# Mutating a minibinder against a bacterial calcineurin-like phosphoesterase

The binder covered a surface made of a short, partly hydrophobic helix and neighboring loops rich in histidine. This surface belonged to the target, a bacterial calcineurin-like phosphoesterase domain-containing protein.

Target sequence: MAIFFTADTHFGHGNIIRLCNRPFESVEEMNDGLIARWNETVSAGDIVYHLGDFSFRNAEGADQYRSRLNGEIHLLAGNHDGKTVKYHADIFASVSDILQLKLERRRMVLCHYPMREWHGAYRGWWHLFGHVHGRLDSEPLGCSMDVGVDSNDYRPISFDKIAALFESRDNPFKRRV

Starting binder, 67 residues in four helices: GEESEEEKEKLKKLKKIFREFFKEYFGDMADEFLKEIKSVEDAEDLFEFLMDIPIYRGMVRDFLRRR

The predicted pose of the binder on its target:
């Protein structure tokens, strides 16, 4: 059993291809490509925390995309998940707006939105987010990162890979008074 | 009048504005962007998405200033 994180899949959202420069020629190719990359990464017994913006509101219902994805999925709701939560919440193992938890001996704050400061930031506790489609990647802030598909080769990123990235990460919060 | 009819008229006006915007900045691809705008809510969500991304926010502000 492995733990993965992702965000901003935007299944069914054709416009996001051009607006975020995704490497797909159509919404159908994007959906299929995202699903293939997810299933190459995530096995049926694994856990995925999806940090929001799962699917576009005018696309086919979220259940159709969910049925093609491996793993137990926990959703952190984003600004585009209103209909998904209202009509399809049962396809997810849980739905939250923000989640503070401990996984594999690491404490973290999960939220669709990037935080300026989070609980335990100075201790190196994690903050994982989405929403900004990689715009913050060039200016990392402590043990926080964008786990969205636009920042991660259009696939979920493992807990172990994040832990490795954060091992050498500068933490400016330890220098604050 | 009926709220559905009022929303349809508002949507038509919003789509015209979006068509002009996308034609100016994205040229021949403008009509592709409009395909996903099927309600006032869709138009509002697209606007918010554009405003969240600095380069598109600048384009929107320039467009609206000139209109």
């Amino acid at each position: 059993m492995a733990i993965f994180f992702t965000a901003d899949t935007h299944f069914g959202h054709g416009n996001i291809i051009r607006l975020c420069n995704r490497p797909f020629e159509s919404v159908e190719e994007m959906n299929d490509g995202l699903i293939a990359r997810w299933n190459e990464t995530v096995s049926a017994g694994d856990i995925v925390y999806h940090l929001g913006d799962f699917s576009f509101r005018n696309a086919e219902g979220a259940d159709q995309y969910r049925s093609r994805l491996n793993g137990e999925i926990h959703l952190l709701a984003g600004n585009h998940d209103g209909k998904t939560v209202k009509y399809h919440a049962d396809i997810f193992a849980s739905v939250s707006d923000i989640l503070q938890l401990k996984l594999e001996r690491r404490r973290m704050v999960l939220c669709h939105y990037p935080m300026r400061e989070w609980h335990g930031a100075y201790r190196g506790w994690w903050h994982l987010f989405g929403h900004v489609h990689g715009r913050l990647d060039s200016e990392p802030l402590g043990c926080s990162m964008d786990v969205g598909v636009d920042s991660n080769d259009y696939r979920p990123i493992s807990f172990d890979k994040i832990a490795a990235l954060f091992e050498s990460r500068d933490n400016p919060f330890k220098r604050r008074v | 009048g009926e709220e559905s009819e009022e929303e349809k008229e508002k949507l038509k006006k919003l789509k015209k504005i979006f068509r002009e915007f996308f034609k100016e900045y994205f040229g021949d691809m403008a009509d592709e962007f409009l395909k996903e705008i099927k309600s006032v809510e869709d138009a509002e969500d697209l606007f918010e998405f554009l405003m969240d991304i600095p380069i598109y926010r600048g384009m929107v502000r320039d467009f609206l200033r000139r209109r």

All structures and outcomes were computed, not measured, with each effect on binding taken from a computational interface score. Each mutant was compared with the baseline, the best design up to that point. Mutated positions always belong to the binder.

## Mutant 1

F26→I, E41→Q and F49→A were together disfavored by the calculation. On helix 3, F49 had lain against target I16, L19, C20 and H133, and E41 had paired with target R57. F26, on helix 1, only grazed target L19. No reliable pose emerged, possibly because alanine could not fill the space left by the F49 ring.

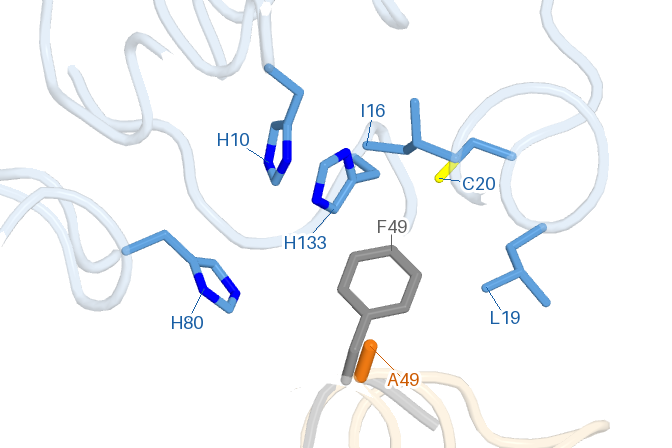
F49→A overlaid on the baseline pose near target I16, L19 and H133, with the old side chain gray, the new one orange and target residues blue. The close-ups each come from a single predicted structure, whose polar contacts are dashed; the text goes by what most predictions agree on, which may be fewer bonds.

## Mutant 2

With K38→L, L50→I and I53→W, predicted binding was far weaker. L50 on helix 3 had touched target L19, and loop residue I53 had touched target R135, while K38, in another loop, had no stable partner. The mutant could not be placed confidently; altered branching or tryptophan's bulk may have disturbed the fit.

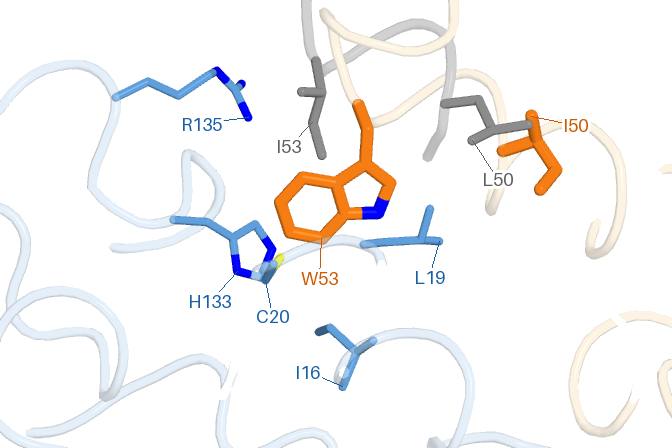
I53→W and L50→I overlaid on the baseline pose near target L19, H133 and R135.

## Mutant 3

L50→Q with I53→V was far inferior by the score, and its pose was uncertain. A polar amide may suit target L19 poorly, and valine offers less surface to target R135, but these effects could not be separated.

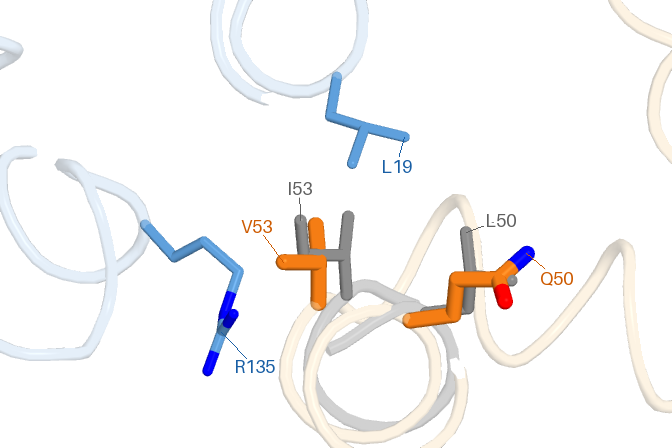
I53→V and L50→Q with target L19 and R135.

## Mutant 4

D42→N and D52→P were expected to reduce affinity greatly. On helix 3, D42 had hydrogen-bonded to target N58, and the D52 backbone to target R135. Proline restricts backbone geometry and may have distorted the helix end, although no dependable pose was available to show this.

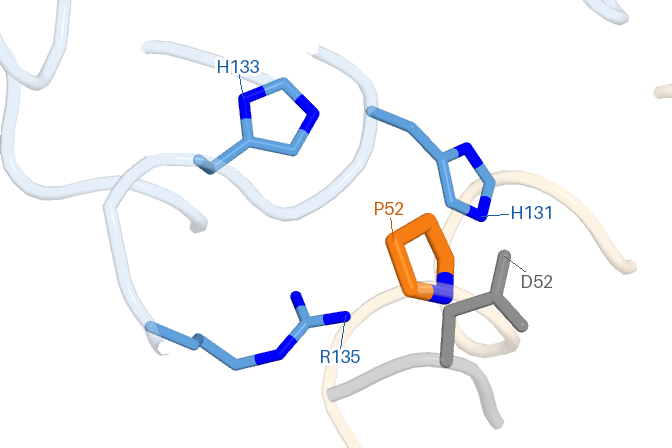
D52→P overlaid on the baseline pose near target H131, H133 and R135.

## Mutant 5

K38→R with I53→L was favored by the calculation and became the baseline. Position 38 still had no stable partner. Whereas I53 had rested on target R135, L53 lay against target H133. Leucine branches farther from the backbone and may have reached that ring more easily, though it was not tested alone.

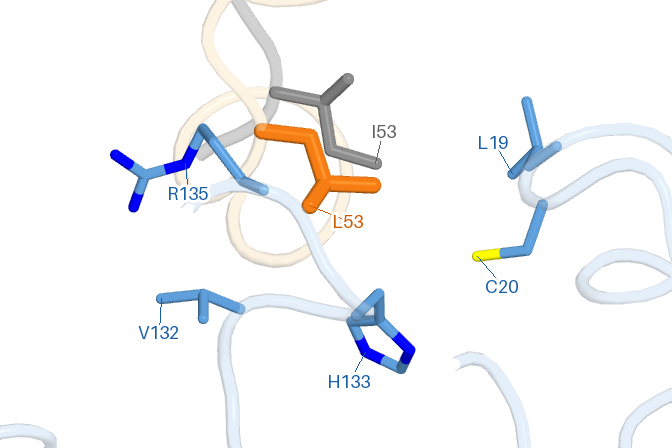
I53→L with target L19, H133 and R135.

## Mutant 6

E41→Y, L46→M and F49→H weakened predicted binding. Y41 touched target K83 but lacked the salt bridge that E41 now made there. On the same helix, M46 met target N15, which L46 had only brushed. H49 hydrogen-bonded to target H80 but left I16, L19 and H133, and binder L50 also lost target L19. The new polar bond apparently did not offset these losses.

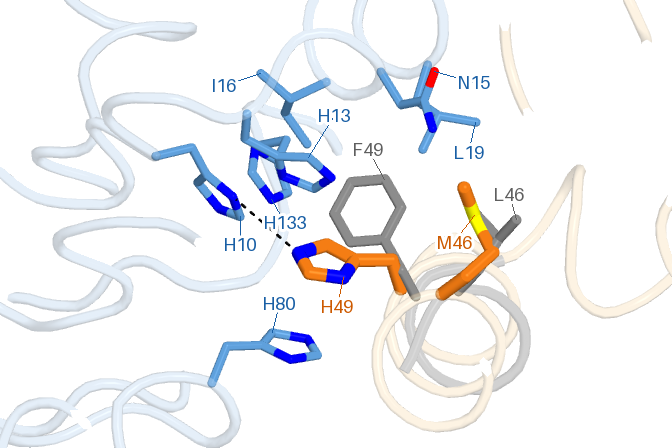
F49→H and L46→M with target N15, I16, L19 and H80.

## Mutant 7

M29→D with F49→H was inferior by the score. On helix 2, D29 kept methionine's contact with target R18 and added a salt bridge. H49 again abandoned target I16 and L19, bonding instead to H10 and H80, while binder R57 approached the like-charged target R135. Both histidine mutants suggested that position 49 needed hydrophobic packing.

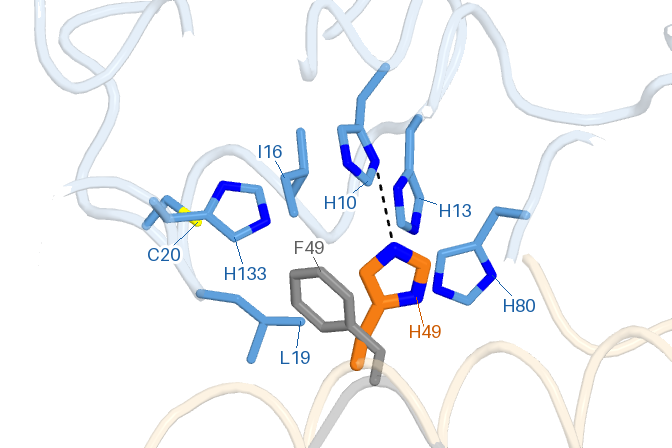
F49→H with target H10, I16, L19 and H80.

## Mutant 8

F33→V and E36→I were strongly disfavored by the calculation. On helix 2, F33 had covered target N15, R18 and L19, and E36 had hydrogen-bonded to the backbone of target G14 and N15. Valine has less reach and isoleucine's side chain cannot hydrogen-bond, which may explain why no convincing pose was found.

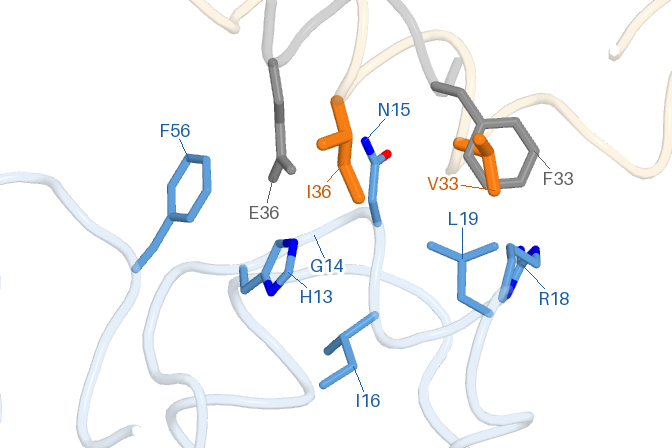
E36→I and F33→V overlaid on the baseline pose near target G14, N15, R18 and L19.

## Mutant 9

For F33→Y with F49→E, predicted binding was much weaker and the placement unreliable. Glutamate would bring a charge beside the nonpolar target I16 and L19, probably at a cost. The added hydroxyl at position 33 may also have contributed.

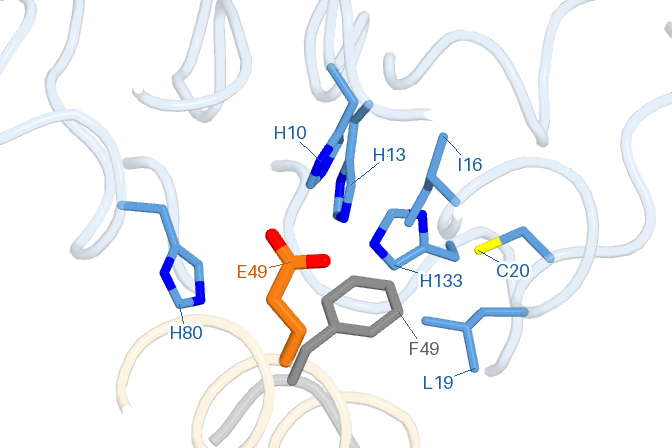
F49→E with target H10, I16, L19 and H133.

## Mutant 10

E41→D, L46→N and R61→E were expected to enhance affinity greatly, and all were carried forward. Where L46 had made only glancing contact, N46 hydrogen-bonded to target H13 and N15, suggesting that a small amide suited this polar spot. D41 retained the salt bridge to target K83, and binder D42 and D45 gained contact with target F56. Position 61, on helix 4, still had no steady partner. No single mutation could be credited.

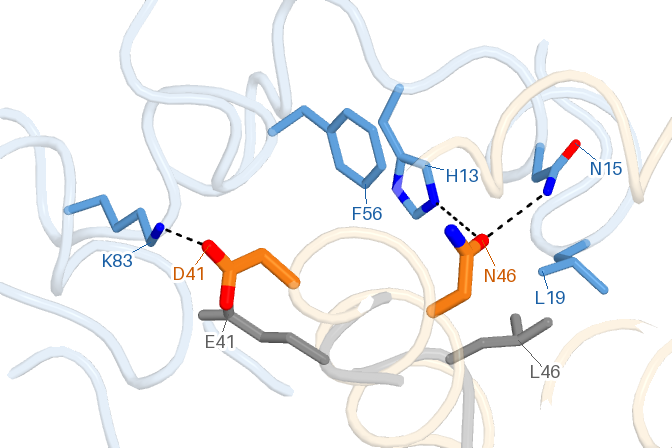
E41→D and L46→N with target H13, N15, F56 and K83.

## Mutant 11

E36→Q with D45→Y was superior by the score and became the baseline. Q36 kept the bonds to the backbone of target G14 and N15 and added G12, plausibly because an amide can donate as well as accept. On helix 3, Y45 gave up aspartate's salt bridge to target R57 but hydrogen-bonded to target H10 and settled among H13, S55, F56 and H80. Together, these gains seemed also to outweigh binder E48's lost contacts with target N79 and H80.

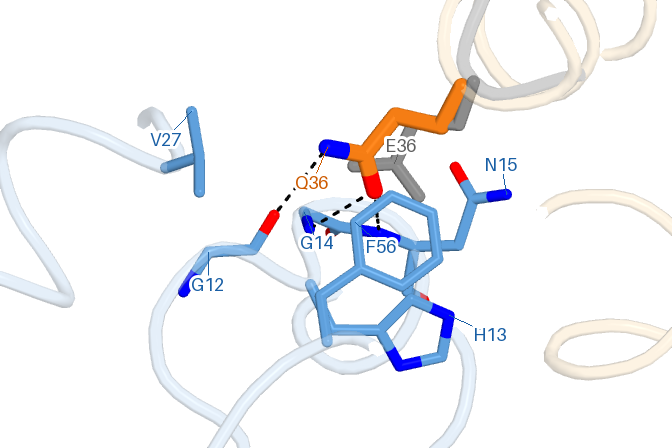
E36→Q with target G12, G14, N15 and F56.

## Mutant 12

D41→K and P54→L made predicted binding far weaker. K41 replaced the salt bridge to target K83 with a close pair of positive charges. At the start of helix 4, L54 lost proline's contact with target R135. Repulsion and lost packing were both plausible causes.

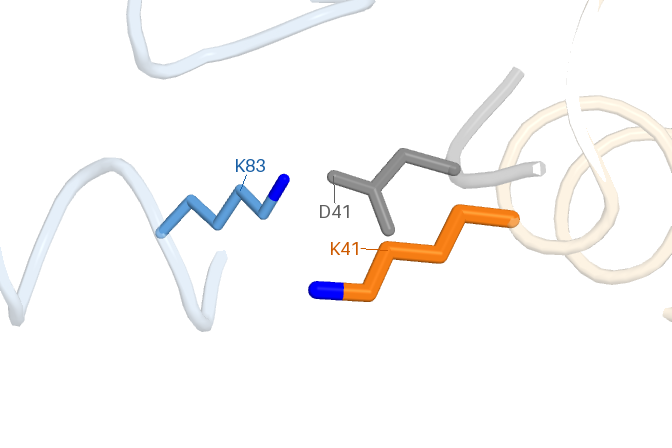
D41→K with target K83.

## Mutant 13

F33→I with L53→V was heavily disfavored by the calculation. I33 kept target N15 but no longer reached R18 or L19, and V53 left target H133, merely skimming R135. Both smaller, β-branched side chains appeared too short for their sites.

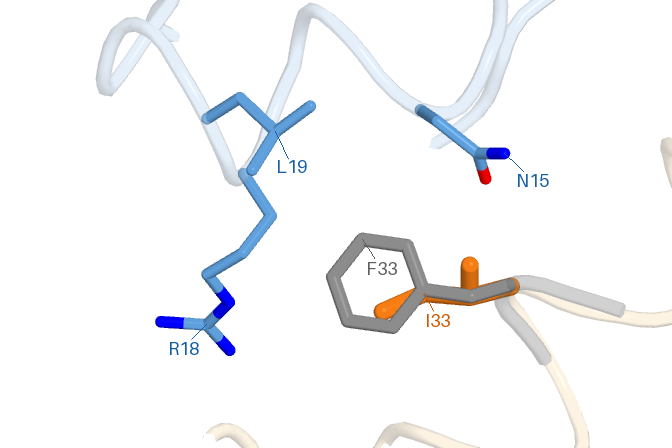
F33→I with target N15, R18 and L19.

## Mutant 14

D42→P and E44→R were expected to reduce affinity sharply. D42 had leaned on target F56, whereas E44 had no persistent contact. The mutant gave no trustworthy pose, perhaps because proline disrupted helix 3, which carried both positions and much of the interface.

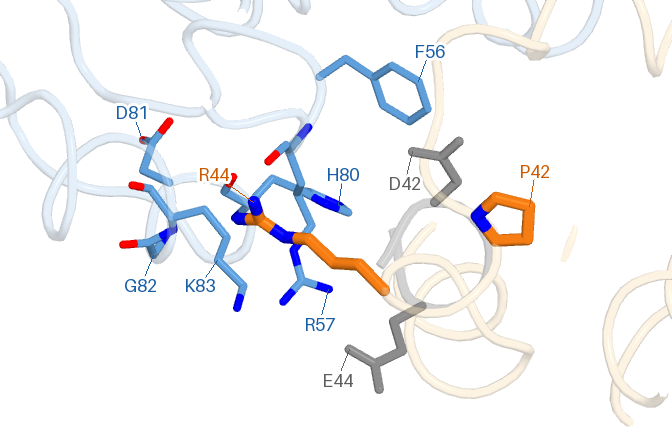
D42→P and E44→R overlaid on the baseline pose near target F56, R57 and K83.

## Mutant 15

E44→D with L50→G was far inferior by the score. Position 44 remained unengaged. G50 lost leucine's contact with target L19, and binder Y56 lost its hydrogen bond to the L19 backbone. Besides removing hydrophobic surface, glycine may have loosened helix 3.

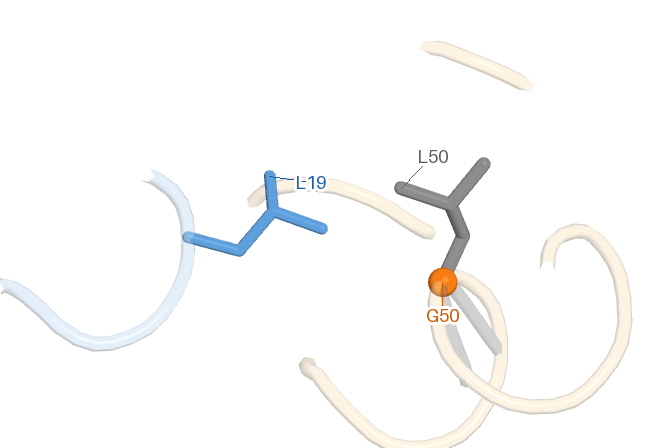
L50→G with target L19.

## Mutant 16

After F33→K and E44→K, predicted binding was much weaker. K44, like E44, found no steady partner. K33 held target N15 but lost R18 and L19, and binder Q36 lost its bond to the N15 backbone. A flexible cation was probably a poor substitute for a ring beside arginine and leucine.

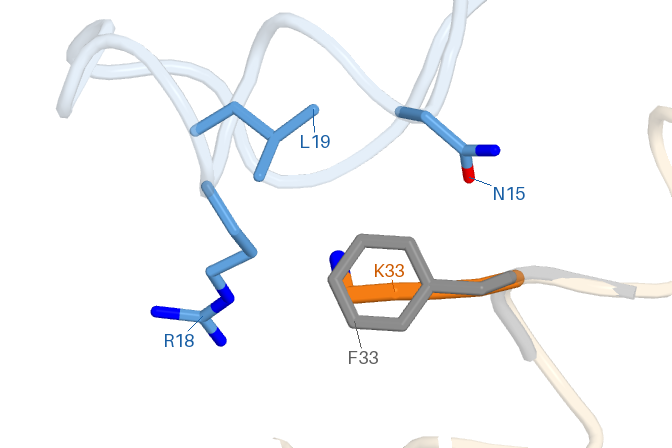
F33→K with target N15, R18 and L19.

## Mutant 17

F33→S with Y56→N was strongly disfavored by the calculation. S33 hydrogen-bonded to target N15 but provided none of the ring's packing. On helix 4, Y56 had both covered target L19 and bonded to its backbone, whereas N56 scarcely reached it. Uncovering this leucine from two sides was a likely cost.

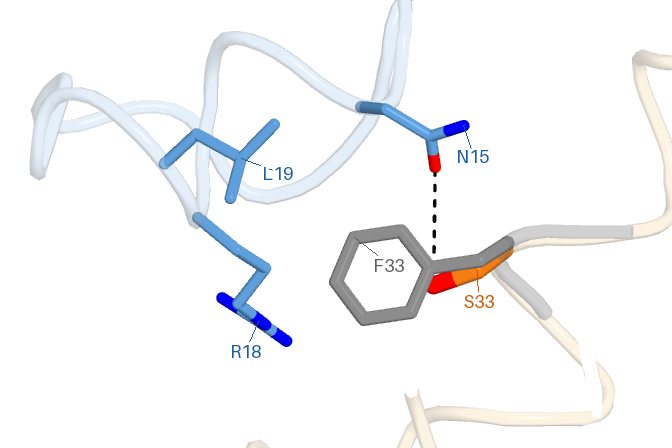
F33→S with target N15, R18 and L19.

## Mutant 18

F33→S with Y56→L was expected to reduce affinity, though less severely than mutant 17. S33 again lacked the ring's packing, and L56 lost the backbone bond but stayed against target L19. Because the two mutants differed only at position 56, the comparison suggested that nonpolar contact there was useful.

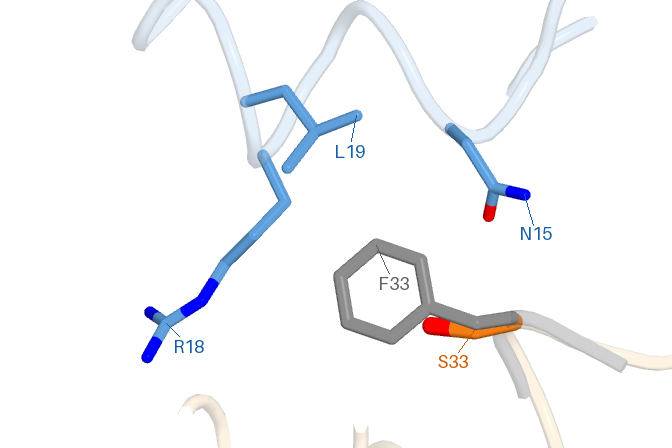
F33→S beside target N15, R18 and L19.

## Final design

Mutant 11 was the best overall, with predicted binding far stronger than at the start. It carried E36→Q, K38→R, E41→D, D45→Y, L46→N, I53→L and R61→E.

Final sequence: GEESEEEKEKLKKLKKIFREFFKEYFGDMADEFLKQIRSVDDAEYNFEFLMDLPIYRGMVEDFLRRR

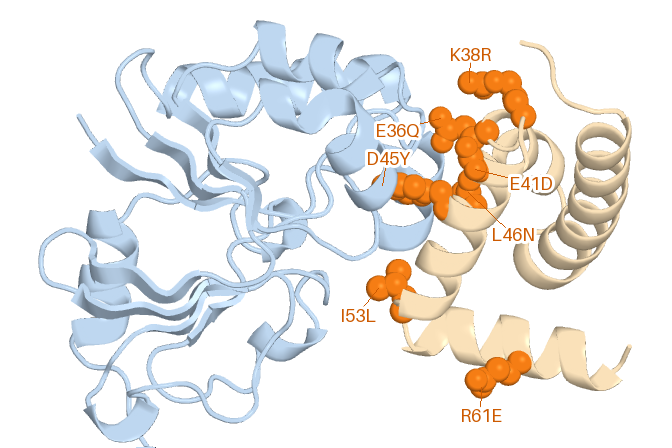
The final complex, with the target pale blue, the binder pale orange and side chains that differ from the start as orange spheres.

## What the target wants from a binder

Because mutations came in groups, preferences at single positions are inferences. The predictions favored hydrophobic cover around target L19, supplied by phenylalanine at binder positions 33 and 49, leucine at 50 and tyrosine at 56, with leucine at 53 against target H133. On the more polar surface, they favored amides at binder positions 36 and 46 to bond with target G12 through N15, tyrosine at 45 among the target's histidines, and an acid at 41 facing target K83.

They disfavored designs with smaller or more polar residues at 33, 49, 50 or 56, valine at 53, lysine at 41, or proline at 42 or 52. New hydrogen bonds and salt bridges did not rescue predicted binding when packing on target L19 was sacrificed.